The target is a bacterial protein known as Cytoplasmic protein.

Target sequence: MVIGACKIVLRIPDSQSLKSKRYIVRKIKDRVRHRFNVSISEVDDQDLWQVTSIGFATVSNDRKIVQSTLDQVVNMVEDMGVGELLDYTIEIL

Starting binder sequence: GPPKFYRRIRIPSLSGIEGGVERQRGRVFRIPADSEEEFLEELREQIREWLETIEDLELAAEHYSVKEVGDEVDEELLEKVREIFLEVAEELKR

In silico complex, binder last:
Amino acid sequence: MVIGACKIVLRIPDSQSLKSKRYIVRKIKDRVRHRFNVSISEVDDQDLWQVTSIGFATVSNDRKIVQSTLDQVVNMVEDMGVGELLDYTIEIL
Amino acid sequence: GPPKFYRRIRIPSLSGIEGGVERQRGRVFRIPADSEEEFLEELREQIREWLETIEDLELAAEHYSVKEVGDEVDEELLEKVREIFLEVAEELKR
């Protein structure tokens, strides 16, 4: 059993309220969950208007599948263009 | 005025392996500059600051890649970034 987790840090320069940031985070979560079998949530920076930390995790029997899923989610978030990806971390257990 | 040289560089790397847990980090460098030389000089300092936070620098230097964010790919620029990354990693190991 292989478990992978990733945390991304995103800056949302166009967000002018906590409400607008939460809407963008919801769009990210919905888009990701539609295409990928991952558990996903905002895991930090909940009170900041222009920064969010989003965590997600997946499980498989194959390390390559776990790695590919996490990489594709990071790429999707970057490609959505709703924010600026600053940093991310991946842990594979 | 708008920057004359603006590129977005993503560098994913291994950062550590401990207790059977593999850790990876990626950072996106966004550096407005007026020339390629200014961009690379600032990038070097930002890479240095980032690599100082990496748990296992030898592992990172062995397992990394350099990618350009977006649809444009300037392989000559990416090779210069790879050289900078390895030079900084070597300097920090000493």

Every structure and effect described here comes from computational prediction, not from measurement.

## Step 1: Arg10Gln and Arg23Val

The binder substitutions Arg10Gln and Arg23Val were predicted to be very harmful. In the starting design, Arg10 on the first strand hydrogen-bonded to target Asn75 and lay against target Tyr88, while Arg23 on the second strand formed a salt bridge with target Glu91. Neither replacement was charged, and the variant could not be placed reliably on the target. The starting design remained the parent, the best design so far.

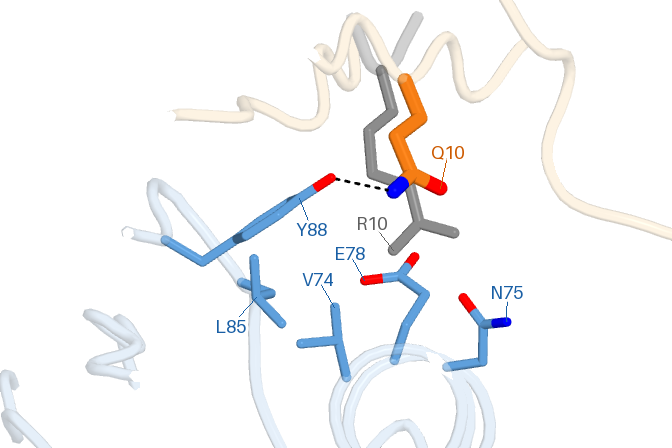
Arg10Gln near target Asn75 and Tyr88, with the old side chain gray, the new one orange and target residues blue. The close-ups each come from a single predicted structure, whose polar contacts are dashed; the text follows the consensus of the predictions, so the two can differ.

## Step 2: Arg23Lys and Arg30Thr

Prediction rated Arg23Lys with Arg30Thr as harmful. Lys23 kept the positive charge but only grazed target Ile90 and Glu91. Further along the second strand, Arg30 had paired with target Glu78, rested on Glu84 and hydrogen-bonded to the Leu85 backbone, whereas Thr30 made no lasting contact. Both positions may have needed the reach of arginine's guanidinium group.

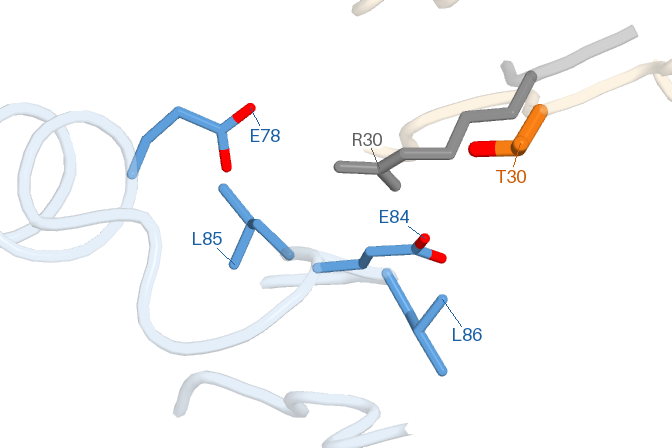
Arg30Thr beside target Glu78, Glu84 and Leu85.

## Step 3: Arg27Ala and Trp50Leu

Arg27Ala and Trp50Leu together were predicted to do severe harm. Arg27, on the second strand, had formed a salt bridge with target Asp87, which Trp50 in the first helix only brushed. No dependable complex emerged. Losing the charge pair was a plausible cause, although shrinking the tryptophan could also have disturbed the binder's fold.

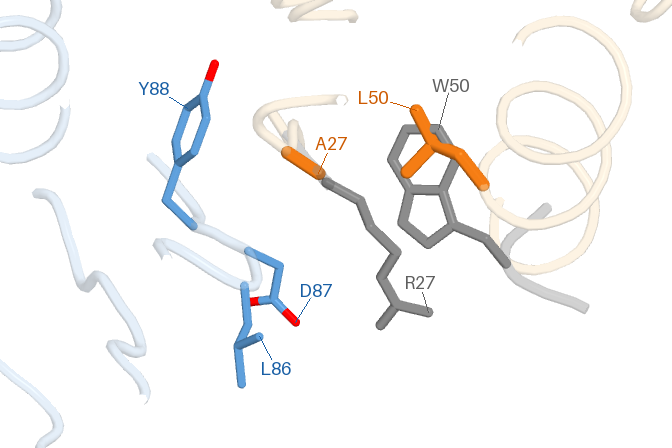
Arg27Ala and Trp50Leu near target Asp87.

## Step 4: Gly20Tyr and Glu22Val

A strongly harmful effect was predicted for Gly20Tyr with Glu22Val. The loop residue Gly20 had lightly touched target Ile92 and Leu93. Glu22, on the second strand, had made a salt bridge with target Arg63 and backbone hydrogen bonding with Ile92. Valine could not pair with arginine, and tyrosine may have restricted the loop, but the variant's position was too uncertain to show either effect.

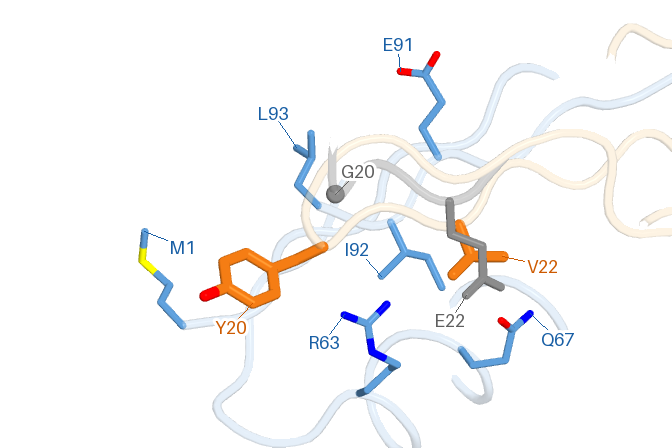
Glu22Val and Gly20Tyr, laid onto the parent's pose, near target Arg63, Ile92 and Leu93.

## Step 5: Arg10Lys and Arg23Glu

The combination of Arg10Lys and Arg23Glu was predicted to be harmful. Lys10 exchanged the contacts with target Asn75 and Tyr88 for a salt bridge to Glu78, and binder Val69 lost its contact with that glutamate. Glu23 lay against target Thr89 but put a negative charge near Glu91. Turning attraction into repulsion probably cost more than the new bridge returned.

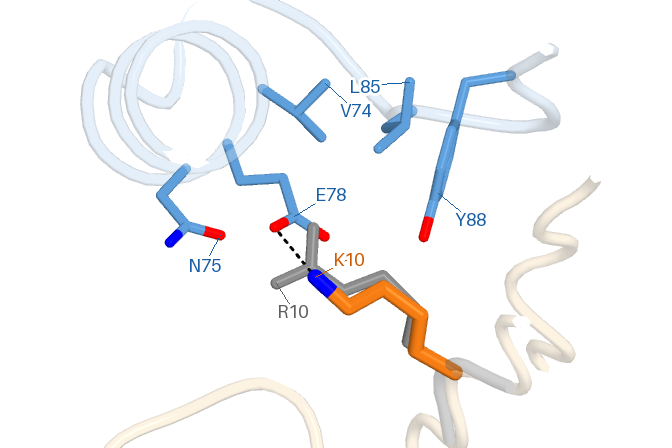
Arg10Lys among target Asn75, Glu78 and Tyr88.

## Step 6: Gln46Arg and Arg82Lys

Gln46Arg and Arg82Lys, in the binder's first and third helices, were predicted to be highly harmful. Neither original residue had a persistent contact with the target, yet the variant found no reliable binding position. The contacts did not explain this result.

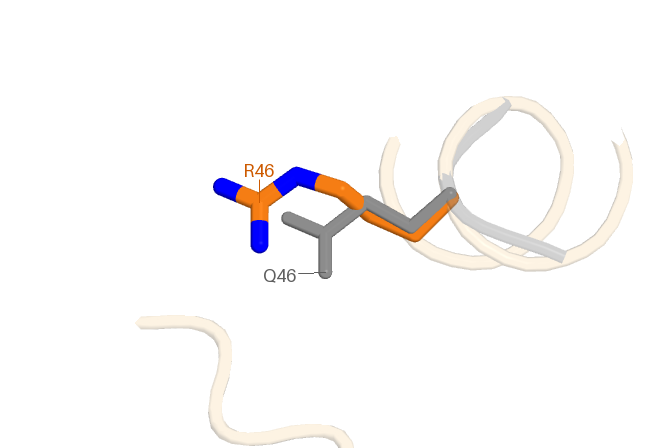
Gln46Arg, laid onto the parent's pose, with no target residue close enough to draw.

## Step 7: Arg10Asn and Arg23Tyr

Arg10Asn with Arg23Tyr was predicted to be harmless, though no improvement, so the parent stayed. Asn10 hydrogen-bonded to target Tyr88 and lay against it, and Tyr23 rested on target Glu91 without a salt bridge.

Elsewhere, binder Arg8 gained contact with target Glu78 and a salt bridge to Asp79. Binder Val28 traded its side-chain contact with target Leu85 and backbone bonding with Leu86 for contact with Glu78, and binder Arg25 left target Thr89. The gains and losses apparently balanced, so neither replaced arginine was indispensable.

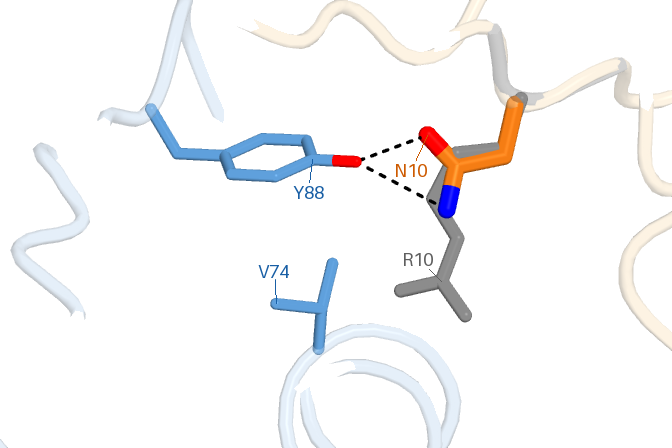
Arg10Asn near target Val74 and Tyr88, with the old binder laid onto the new pose.

## Step 8: Arg10Glu and Val69Ile

The prediction for Arg10Glu with Val69Ile was again harmless, and the parent was retained. Glu10 hydrogen-bonded to target Tyr88, perhaps offsetting its unfavorable closeness to target Glu78. In a binder loop, Ile69 only skimmed Glu78, against which valine had sat. Position 10 thus tolerated even charge reversal in this pairing.

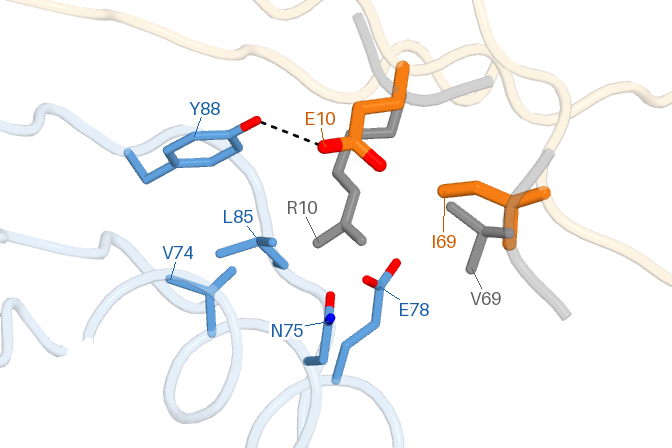
Arg10Glu and Val69Ile near target Glu78 and Tyr88.

## Step 9: Gln24Asn and Arg30Lys

Though chemically conservative, Gln24Asn and Arg30Lys were predicted to be very harmful. Gln24, on the second strand, had hydrogen-bonded to target Gln67 and met Ile90 through both backbone bonding and side-chain packing. Asparagine offered the same amide on a shorter arm, and lysine had fewer hydrogen-bond donors for target Glu78 and the Leu85 backbone. Either shortfall might explain why no well-defined complex was obtained.

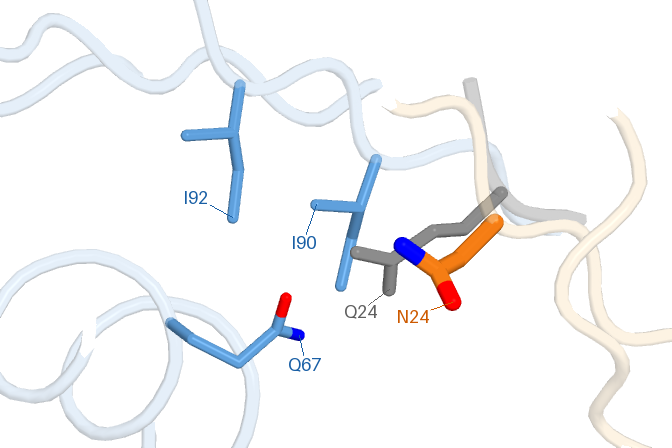
Gln24Asn beside target Gln67 and Ile90.

## Step 10: Glu22Leu and Arg23Tyr

Glu22Leu combined with Arg23Tyr was predicted to be harmful. Leu22 kept the backbone bonding to target Ile92 and added nonpolar contact with it, but gave up the salt bridge to Arg63. Tyr23 again lay against target Glu91. Since that tyrosine had been tolerated in step 7, albeit with a different partner, the loss at position 22 was the likelier cause.

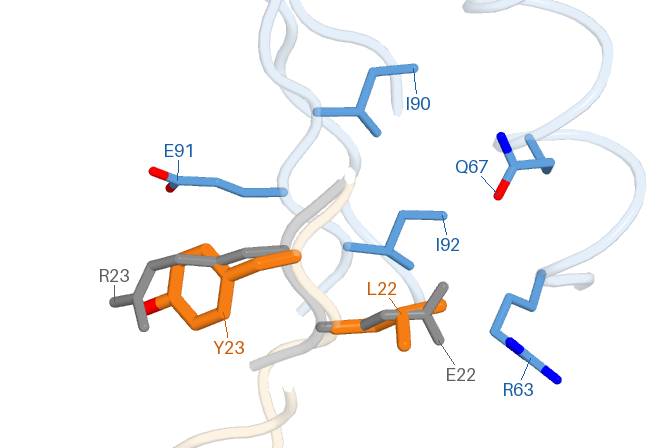
Glu22Leu and Arg23Tyr near target Arg63, Glu91 and Ile92.

## Step 11: Arg27Leu and Arg30Lys

Severe harm was the prediction for Arg27Leu with Arg30Lys. Leucine could not replace the salt bridge to target Asp87, and lysine may not have reproduced arginine's contacts around target Glu78, Glu84 and Leu85. The variant had no trustworthy placement, leaving each substitution's share unknown.

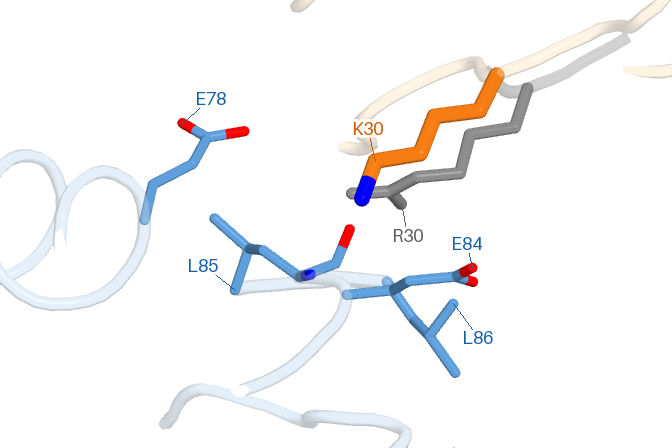
Arg30Lys near target Glu78, Glu84 and Leu85.

## Step 12: Gly20Asn and Gln24Leu

Gly20Asn and Gln24Leu were predicted to be strongly harmful. Leucine lacked the amide with which Gln24 had bonded to target Gln67, and asparagine replaced the flexible glycine near target Ile92 and Leu93. With the binder's position unresolved, neither the missing hydrogen bond nor a stiffer loop could be singled out.

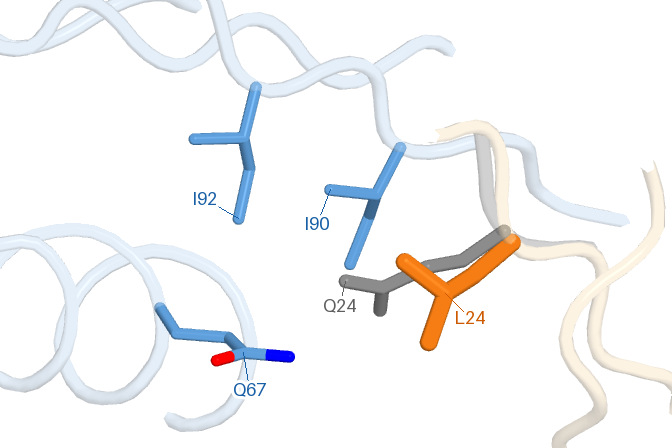
Gln24Leu beside target Gln67 and Ile90.

## Step 13: Arg10Gln and Pro12Ser

Arg10Gln with Pro12Ser, both on the first strand, was predicted to be helpful, and this variant became the parent. Gln10 hydrogen-bonded to target Tyr88, while Lys67 on the binder's third strand took over the bond to target Asn75. Ser12, like the proline, only grazed Tyr88. Packing of binder Arg23 on target Glu91, and of binder Val28 on target Leu85, was lost.

The new hydrogen bonds may have helped, as may removing proline's constraint from a strand. Gln10 had also been present in step 1, which cast suspicion on Val23 there.

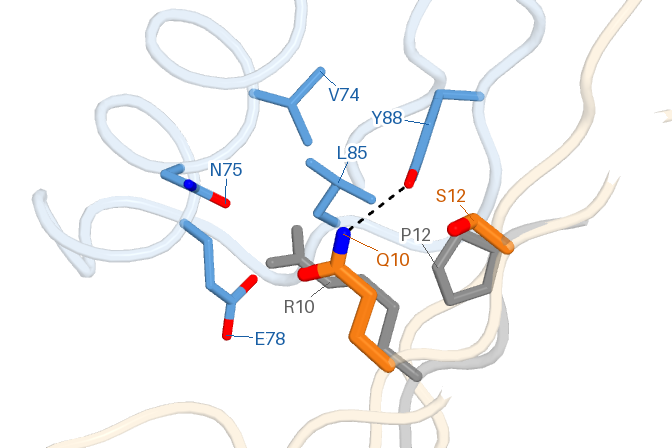
Arg10Gln and Pro12Ser near target Asn75 and Tyr88.

## Step 14: Glu22Asp and Gly26Ala

In the new parent, Glu22Asp with Gly26Ala was predicted to be very harmful. Asp22 preserved the links to target Arg63 and Ile92. Ala26, on the second strand, kept glycine's backbone bonding to target Tyr88 and added side-chain contact with it.

Binder Arg23 and Val28 regained their packing, but salt bridges disappeared from binder Arg8 and Arg30 to target Glu78, and from binder Arg25 to target Asp87. The added methyl group or the shorter acid may have shifted the binder enough to break them.

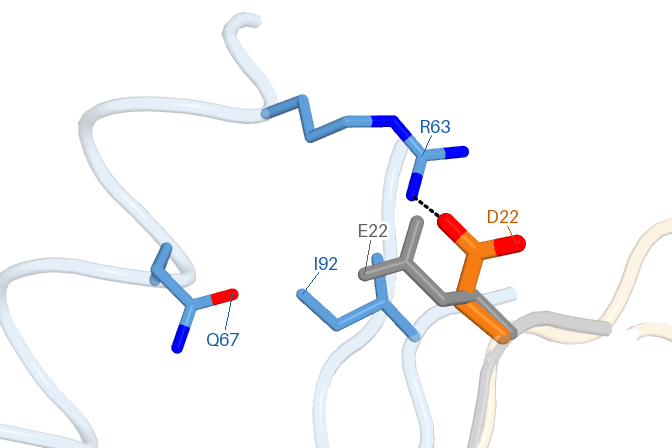
Glu22Asp near target Arg63 and Ile92.

## Step 15: Trp50Phe and Ala89Val

A helpful effect was predicted for Trp50Phe with Ala89Val, and both were carried forward. Phe50 lost tryptophan's faint contact with target Asp87, and position 89, in the binder's third helix, had no stable target contact before or after. The interface contacts offered no explanation, though better packing within the binder was possible.

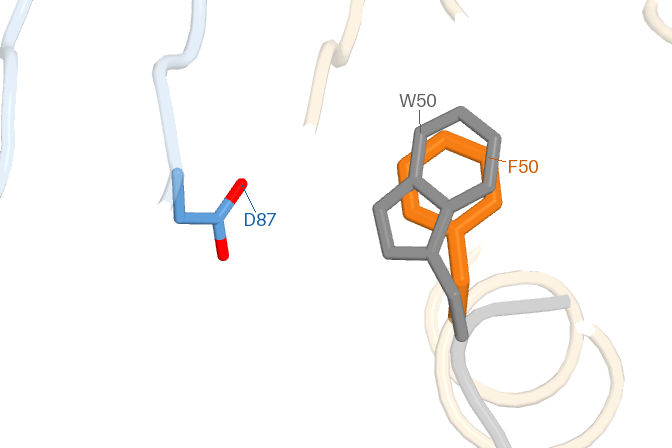
Trp50Phe near target Asp87.

## Step 16: Gly19Asp and Val69Leu

The loop substitutions Gly19Asp and Val69Leu were predicted to be helpful and entered the parent. Position 19 stayed clear of the target. Leu69 lay against target Glu78, as valine had, whereas isoleucine had only skimmed it in step 8. Leucine's shape may have suited the glutamate's aliphatic stem, or aspartate may have steadied its loop; the contacts did not distinguish these possibilities.

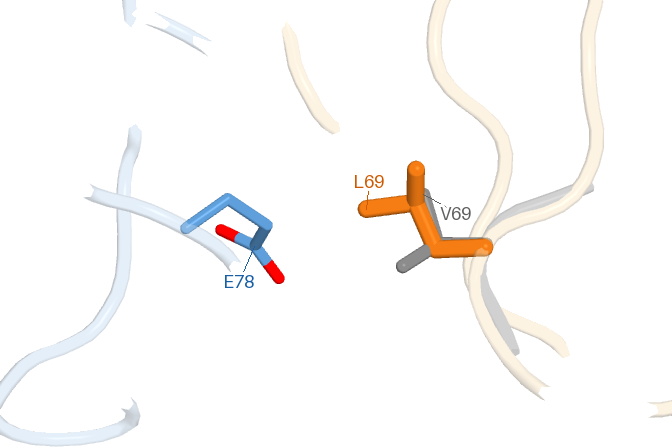
Val69Leu beside target Glu78.

## Step 17: Arg23Gln and Gln24Leu

Arg23Gln with Gln24Leu was predicted to do great harm. Gln23 only brushed target Ile90 and Glu91, where arginine had lain along Glu91. Leu24 retained both backbone bonding and packing with target Ile90 but lost the hydrogen bond to Gln67. Together with steps 9 and 12, this suggested that position 24 needed a polar group at the right distance.

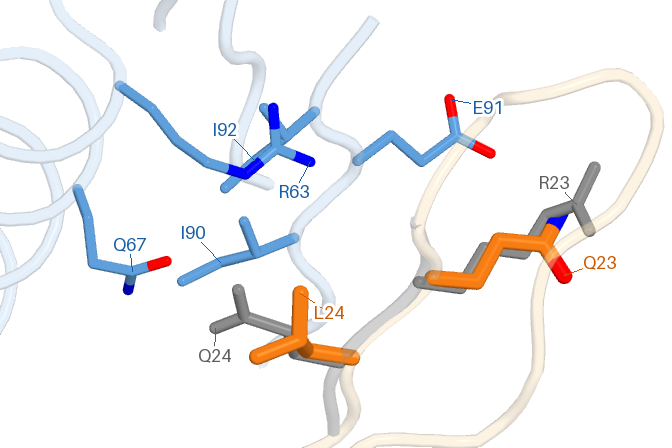
Gln24Leu and Arg23Gln near target Gln67, Ile90 and Glu91.

## Step 18: Gln24Tyr and Gly26Tyr

Introducing Gln24Tyr and Gly26Tyr was predicted to be severely harmful. Both parent residues had bonded backbone to backbone with the target's strand, at Ile90 and Tyr88 respectively, and Gln24 had also reached target Gln67. The variant could not be positioned with any certainty. The bulky rings probably crowded the strand pairing, consistent with the poor outcome of the Ala26 variant.

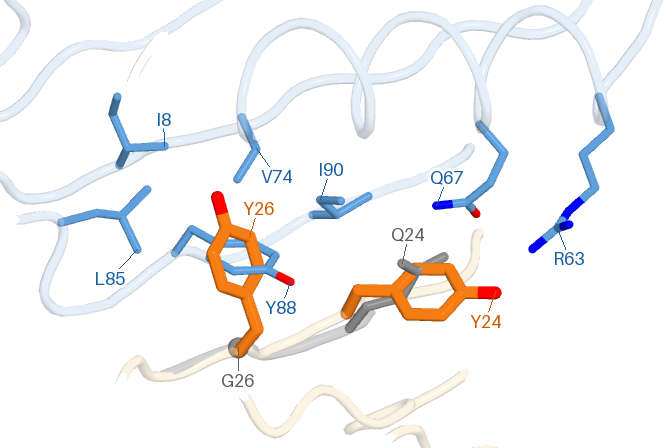
Gln24Tyr and Gly26Tyr, laid onto the parent's pose, near target Gln67, Tyr88 and Ile90.

## Step 19: Glu22Lys and Lys67Glu

The charge reversals Glu22Lys and Lys67Glu were predicted to be harmful. Lys22 kept the backbone bonding to target Ile92 but could not form a salt bridge with Arg63. Binder Glu67 lost lysine's hydrogen bond to target Asn75 and made no lasting contact in its place. Either loss could have contributed.

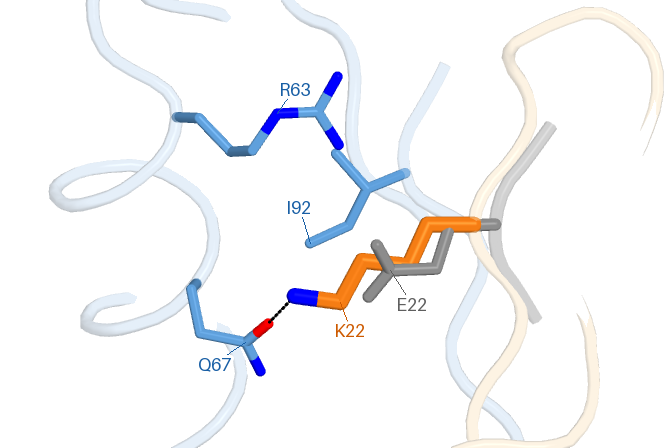
Glu22Lys near target Arg63 and Ile92.

## What the predictions favored

The best design was the parent from step 16, carrying Arg10Gln, Pro12Ser, Gly19Asp, Trp50Phe, Val69Leu and Ala89Val. Its interface was modelled with confidence, and it was predicted to be far better than the starting design.

Final binder sequence: GPPKFYRRIQISSLSGIEDGVERQRGRVFRIPADSEEEFLEELREQIREFLETIEDLELAAEHYSVKELGDEVDEELLEKVREIFLEVVEELKR

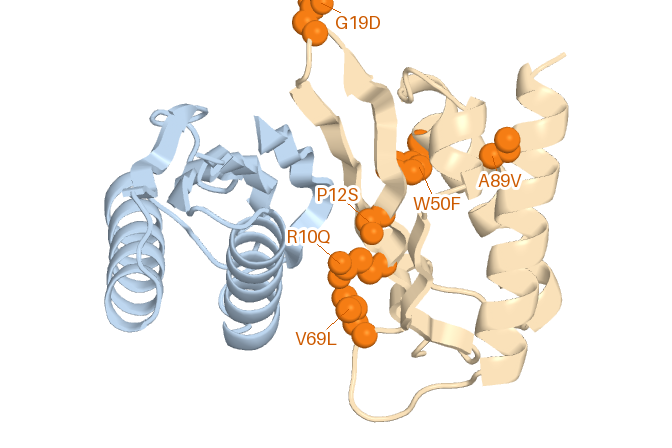
The final complex, with the target pale blue, the binder pale orange and side chains that differ from the start as orange spheres.

The predictions favored a binder strand paired with the target's strand, with binder positions 22, 24, 26 and 28 bonding through the backbone to target Ile92, Ile90, Tyr88 and Leu86. Along it, they preferred glutamate at 22 for target Arg63, glutamine at 24 for Gln67, glycine at 26 opposite Tyr88, and arginines at 27 and 30 for Asp87 and Glu78. Position 23 suited a large side chain lying along target Glu91, with arginine retained and tyrosine tolerated in one pairing. Valines at 21 and 28 supplied nonpolar contact with target Leu93 and Leu85.

Around this strand, the favored design set binder Gln10 against target Tyr88, Lys67 against Asn75, and Arg8 and Leu69 against Glu78. Position 10 accepted several polar side chains.

Because substitutions came in pairs, individual preferences remained inferences. The predictions argued against replacing Gly20 or Gly26, putting an acid at 23 beside target Glu91, and shortening or removing the polar groups at 22, 24, 27 and 30. The pairs predicted to help all left the second strand's sequence intact and changed the structure around it.